Biochemist: The target is ribosome-binding factor A: MTYQRYQRVSSLILAELNRILLKQLEFPAALVTMTSVEVQKDLDFAVVKVSVIPDSKEAEALKILRANRRQLQHLLLKKLNIKPMPEIRFEIDKGLAKAAEVEKVFIDIEKKEDAG
The starting nanobody is: EVQLVESGGGVVQPGGSLRLSCAASGFTVEDERMYWYRQAAGIERELIASINALNNIKYVDSVKGRFTISRDNSENTMYLQMNSLRAEDTGLYYCARRVVLPGARGFSSDSVSDYWGQGTLVTVSS

Backbone model:
């Protein structure tokens, strides 16, 4: 598989997963974002990096995502029609923890009607 | 144009059953996160059940084991089967669709329920 096809598949999965997250799932008291997808050789696996704010909610967020993995897999296949569809796996994105912490502060300000 | 029409309410004795329907137009129920709410007189709406496009189903504790949410995708309709009804289940029942506000990035407070119908009245009395 060419480099451009790996990039295209990763981008499609990333965009669709973030759309599904916003519409279908709820993460109590947490901001959860898929930050990257790396498709492995021959489309066997796709590693999805996940940013969770605050860090204390990381385990709960992963539990929710992993409990839905098979149904997320099915919905991705239905929406993207990529064959074979890589098996998605979720990992925490440790490299973006600080950036996500800044973003959480911004969202909290925007959300708090008590400041306005 | 999005519309939701609730039906199937009525008067029933305690321990009885009703099936509510939520007929949708302007969108596909299978693709949405859908909710049932109820509202007793003088009380705020209570979320009682939800179903999403991943087939996750959730209930509030007071209805678990008695109520069942389902959908028929060929009819574009969501249902609420209500068994073992109690006086405290009396109220106006609504269906709704989750709407995510533009610019939201997964913070749960950035979403709203939308497209409420007129509701269907359930009265449980002896």
């Amino acid at each position: 598989m060419t480099y451009q096809r790996y990039q295209r598949v990763s981008s499609l999965i990333l965009a669709e997963l973030n759309r599904i997250l916003l519409k279908q799932l709820e993460f109590p008291a947490a901001l959860v974002t898929m930050t990257s997808v790396e498709v492995q050789k021959d489309l066997d696996f796709a590693v999805v990096k996940v940013s969770v704010i605050p860090d204390s909610k990381e385990a709960e967020a992963l539990k929710i995502l992993r409990a839905n993995r098979r149904q997320l897999q099915h919905l991705l296949l239905k929406k993207l029609n990529i064959k074979p569809m890589p098996e998605i796996r979720f990992e925490i994105d440790k490299g973006l923890a600080k950036a996500a912490e800044v973003e959480k502060v911004f969202i909290d300000i925007e959300k708090k009607e008590d400041a306005g | 144009e999005v519309q939701l029409v609730e039906s199937g309410g009525g008067v029933v004795q305690p321990g009885g059953s009703l099936r509510l329907s939520c007929a949708a137009s302007g969108f596909t129920v299978e693709d949405e996160r859908m909710y049932w709410y109820r509202q007793a007189a003088g009380i705020e709406r209570e979320l009682i059940a939800s179903i999403n496009a991943l087939n996750n189903i959730k209930y509030v504790d007071s209805v678990k084991g008695r109520f069942t949410i389902s959908r028929d995708n060929s009819e574009n309709t969501m249902y609420l089967q209500m068994n073992s009804l109690r006086a405290e289940d009396t109220g106006l029942y609504y269906c709704a669709r989750r709407v995510v506000l533009p610019g939201a990035r997964g913070f749960s407070s950035d979403s709203v329920s939308d497209y409420w119908g007129q509701g269907t009245l359930v009265t449980v009395s002896s």
Every structure here, and every gain, loss or tie, is a computational estimate rather than a measurement.

Numbering sequentially along each chain, would the nanobody's L54D/S108Y variant outcompete the starting baseline?

Structural biologist: No, it is predicted to lose badly. Binder L54, in CDR2, nestles among target Q24, L25, N68, Q71, L72 and L75, while binder S108, in CDR3, has no steady contact. The variant cannot be placed reliably. Burying a charge among leucines is probably costly, though the substitutions are not separated.

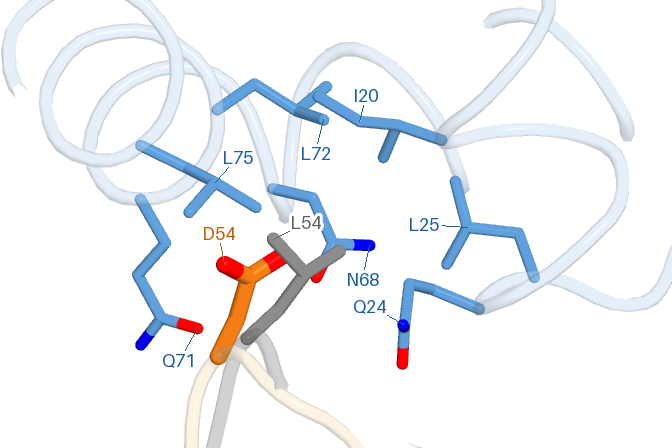
L54D overlaid on the earlier pose near target L25, L72 and L75, with the old side chain gray, the new one orange and target residues blue. The close-ups each come from a single predicted structure, whose polar contacts are dashed; the text goes by what most predictions agree on, which may be fewer bonds.

Biochemist: If we introduce R98Y in CDR3, should we expect improvement?

Structural biologist: No, expect no meaningful change, so the baseline stays. Arginine forms a salt bridge with target E26, whereas tyrosine only grazes target L22 and K23. The pose shifts and binder R33 also loses its bridge to E26, but binder K58 forms one and binder F107 settles against that glutamate, which may compensate.

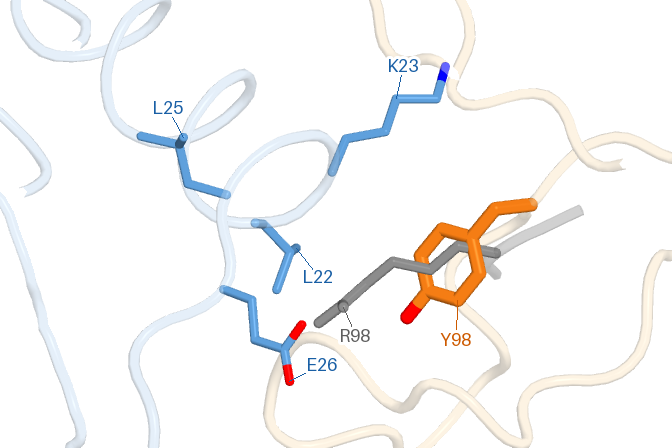
R98Y beside target L22, K23, L25 and E26.

Biochemist: Good or bad for binding: L54T?

Structural biologist: Very bad, by prediction, with no dependable binding position. Threonine is uncharged, but shorter and more polar than leucine, so it probably fills the target's leucine-lined patch poorly.

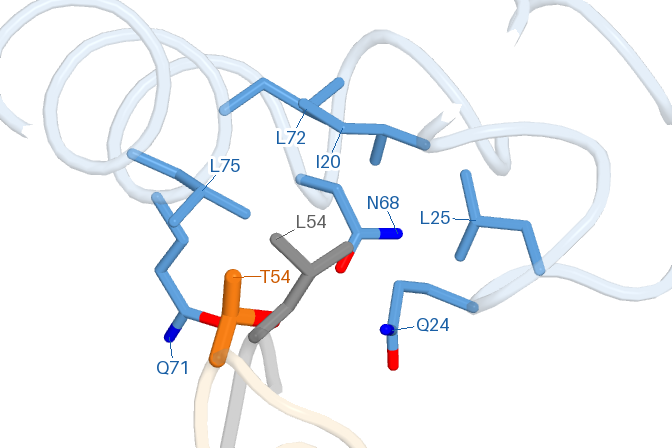
L54T overlaid on the earlier pose near target L25, L72 and L75.

Biochemist: Would R98P be a step backward?

Structural biologist: Yes, predicted binding worsens, and the placement becomes uncertain. Proline cannot bridge to target E26. Since tyrosine is tolerated without that bridge, proline's backbone constraint may also matter.

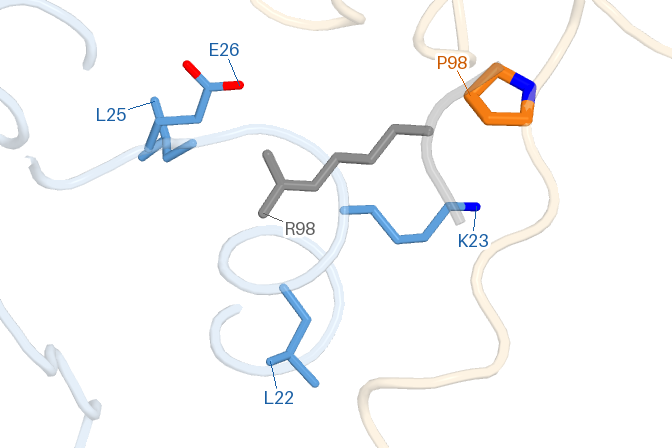
R98P beside target L22, K23, L25 and E26.

Biochemist: Is binding better after D31W in CDR1, or not?

Structural biologist: Better, the prediction says, and this becomes the baseline. The backbone hydrogen bond to target Q24 persists, while binder R98 trades its bridge to target E26 for contact with target K23. These contacts do not readily explain the gain.

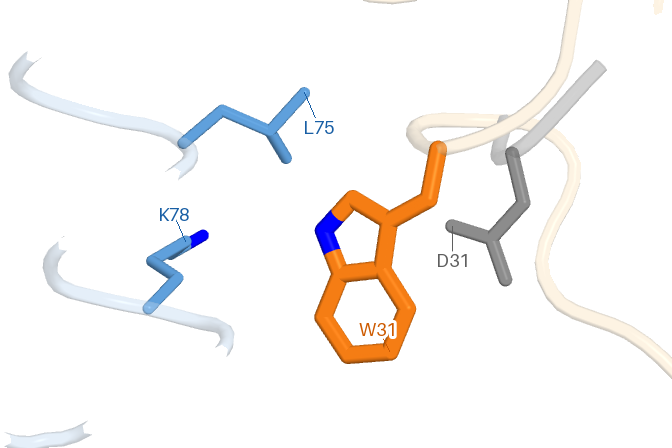
D31W with target L75 and K78.

Biochemist: Would E32W/R98K outcompete that baseline?

Structural biologist: No, it is expected to fall far behind. In the baseline, binder E32 in CDR1 forms a salt bridge with target K23, and binder R98 lies against the same lysine. The variant has no convincing fit. Losing the charge pair is a plausible cause, but either substitution could contribute.

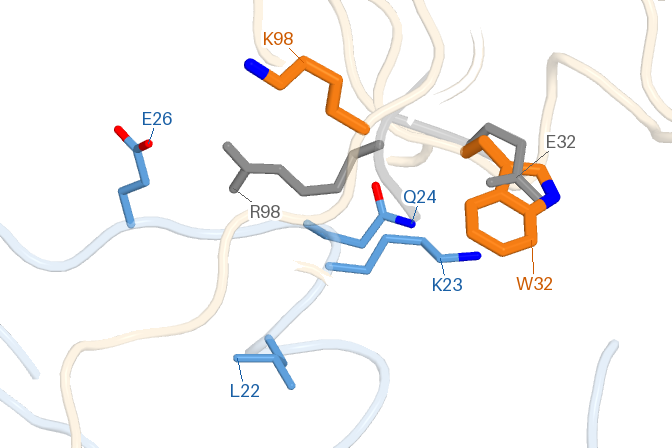
E32W/R98K overlaid on the earlier pose near target L22, K23, Q24 and E26.

Biochemist: Should we expect A53Y/L54I, both in CDR2, to improve the binder?

Structural biologist: No, expect a steep decline, with no reliable placement. Binder A53 sits against target Q24 and hydrogen-bonds to it through the backbone, so tyrosine may crowd that spot. Isoleucine stays hydrophobic but branches nearer the backbone, perhaps fitting L54's patch poorly. This round cannot apportion the blame.

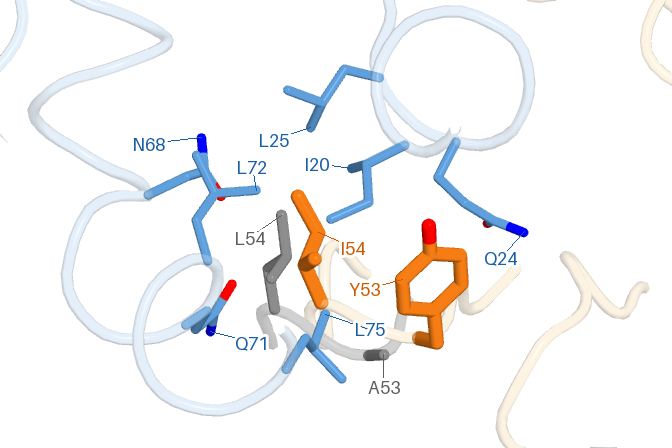
A53Y/L54I near target Q24, L25, N68, Q71 and L72.

Biochemist: Is E32T good or bad for binding?

Structural biologist: Predicted to be very bad. The nanobody no longer finds a clear position. Threonine is short and neutral and cannot form the salt bridge with target K23, so this lone substitution suggests that the charge pair matters.

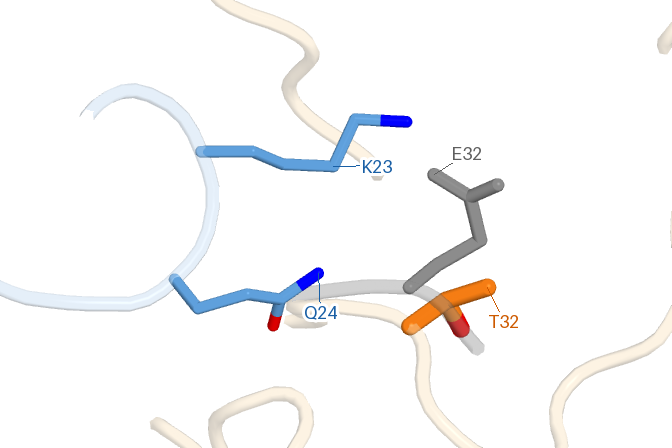
E32T overlaid on the earlier pose near target K23 and Q24.

Biochemist: Would R33Y/D114L be a step backward?

Structural biologist: No, a predicted step forward, and both join the baseline. In CDR1, Y33 keeps arginine's contact with target K23 and Q24 but gives up the bridge to target E26. Binder R98 regains that bridge and hydrogen-bonds to the backbone of target L25, while binder W31 meets target K79. Position 114, in CDR3, has no lasting contact before or after. Tyrosine may leave the glutamate free for R98, but neither substitution can take sole credit.

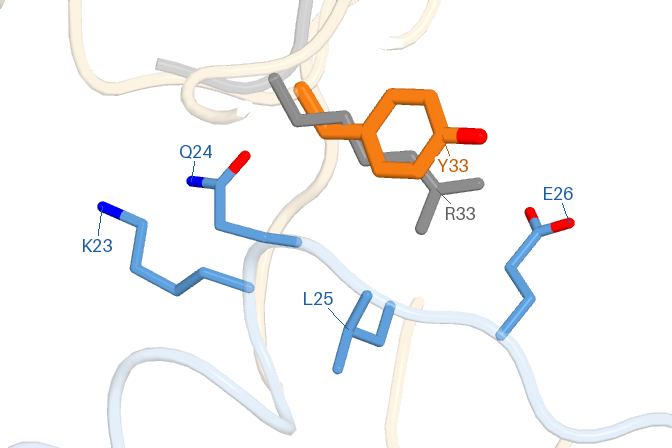
R33Y beside target K23, Q24, L25 and E26.

Biochemist: Is binding better after K58T/F107Y, or not?

Structural biologist: Better, as modelled, and both are carried forward. K58 in CDR2 only brushes target E26, and threonine makes no steady contact. In CDR3, Y107 retains phenylalanine's packing against target L21, E26 and F27, though not L25, and keeps its backbone-to-backbone hydrogen bond with target V32. The contacts leave the gain unexplained.

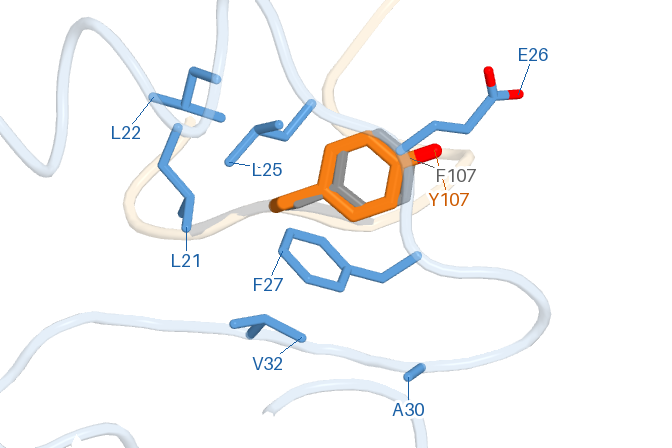
F107Y among target L21, L25, E26, F27 and V32.

Biochemist: Would Y107D outcompete the baseline?

Structural biologist: No, it is predicted to lose heavily. Aspartate gives up tyrosine's packing and backbone bond and merely skims target L31. Binder A104 also loses contact with target L22. A small, charged side chain seems a poor replacement for a ring on this largely hydrophobic surface.

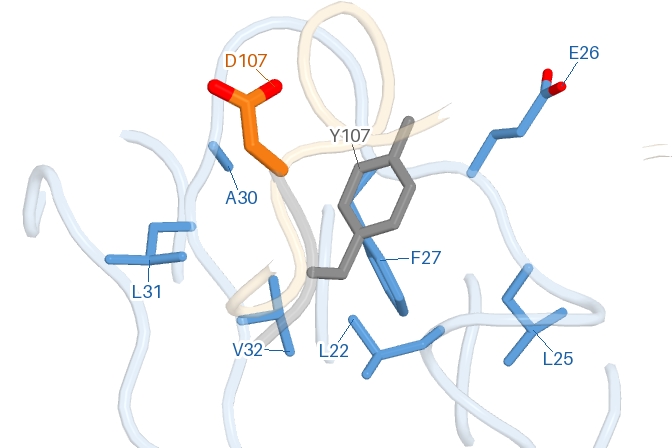
Y107D near target E26, F27, L31 and V32.

Biochemist: If we introduce L54N/V100L, should we expect improvement?

Structural biologist: No, expect a large decline, without a trustworthy pose. Asparagine puts a polar amide where L54 meets the target's leucines, while a larger residue at 100 in CDR3 may disturb valine's fit against target L22 and K23. Either could be responsible.

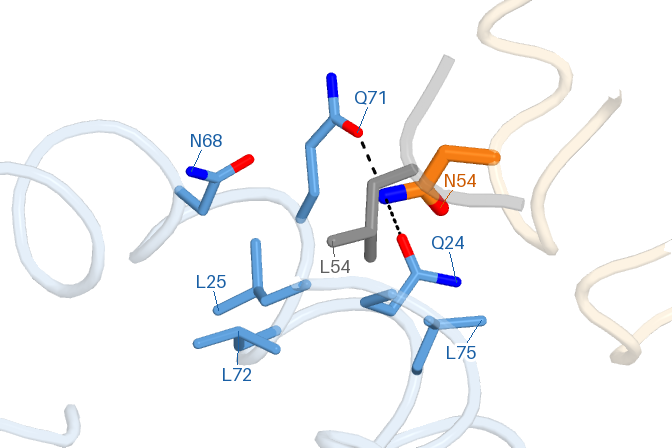
L54N among target Q24, L25, N68, Q71, L72 and L75.

Biochemist: Good or bad for binding: G106Y in CDR3?

Structural biologist: Neither, by prediction, so glycine stays. It lightly touches target L22, L31, V32 and T33. Tyrosine rests against target L31, T33 and V105, and binder R105 gains a backbone hydrogen bond to target T33. Losing glycine's flexibility may offset the added contact.

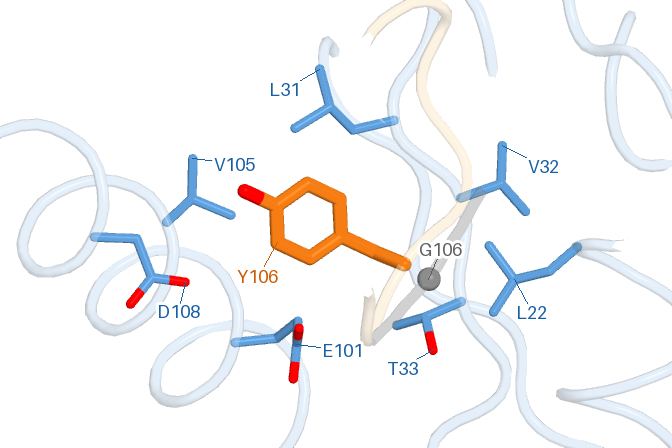
G106Y near target L31, V32, T33 and V105.

Biochemist: Would E30T/L54W be a step backward?

Structural biologist: Yes, modelled binding worsens sharply, and no clear arrangement emerges. E30 in CDR1 only grazes target K78 in the baseline, so I suspect tryptophan is too bulky for L54's patch, although this round does not isolate it.

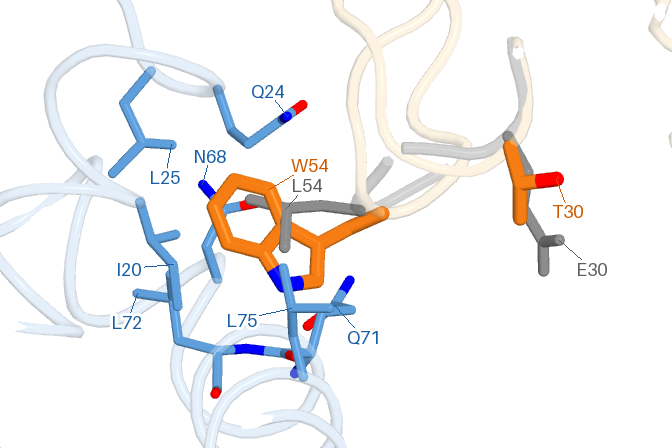
E30T/L54W overlaid on the earlier pose, with target L25, L72 and L75.

Biochemist: Is binding better after R98S, or not?

Structural biologist: No, it is computed to be much worse. Here R98 bridges to target E26, lies against target K23 and hydrogen-bonds to the backbones of target L22 and L25. Serine keeps none of this. The pose shifts, binder A104 leaves target L22, and binder Y107 leaves target E26 and F27. The earlier tolerance of tyrosine may reflect its bulk, or help from binder K58, which is now threonine.

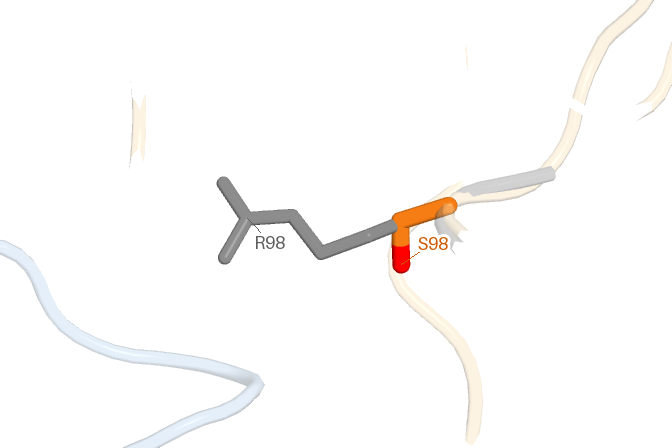
R98S with the old binder overlaid on the new pose and no target residue close enough to draw.

Biochemist: Which design comes out best overall?

Structural biologist: The one carrying D31W/R33Y/K58T/F107Y/D114L. It is predicted to bind far better than the start, with moderate confidence in its interface: EVQLVESGGGVVQPGGSLRLSCAASGFTVEWEYMYWYRQAAGIERELIASINALNNITYVDSVKGRFTISRDNSENTMYLQMNSLRAEDTGLYYCARRVVLPGARGYSSDSVSLYWGQGTLVTVSS

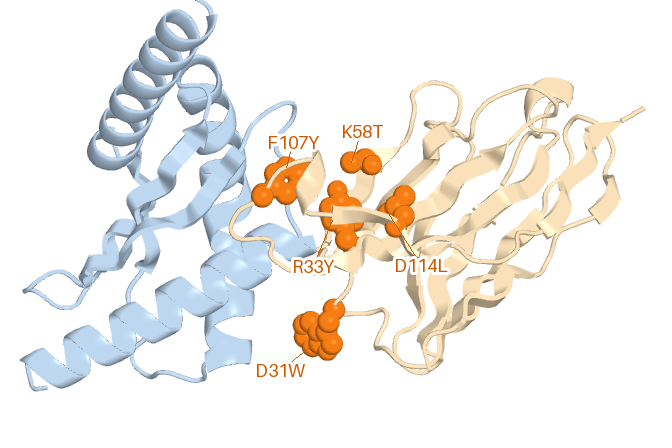
The whole final complex, with the target pale blue, the binder pale orange and side chains that differ from the start as orange spheres.

Biochemist: What does this target want from a binder?

Structural biologist: The predictions favor a grip on target L21 through F27 and the neighboring helix bearing L72 and L75. On the binder, that means leucine at 54 for the hydrophobic patch, glutamate at 32 for target K23, and arginine at 98 for target E26 and the nearby backbone. Position 107 favors an aromatic ring against target L21 and F27, with its backbone paired to target V32.

Tryptophan is favored at binder position 31, where it lies against target L75 and K78 in the final model. Binder W31, N52 and A53 hydrogen-bond with target Q24, and binder Y33 rests against it. The gains from R33Y/D114L and K58T/F107Y are supported only as pairs.

The predictions argue against threonine at 32 or 54, serine or proline at 98, and aspartate at 107. Every variant replacing L54 fares far worse, though only threonine is tested alone. And as tyrosine at 106 shows, extra contact need not improve predicted binding.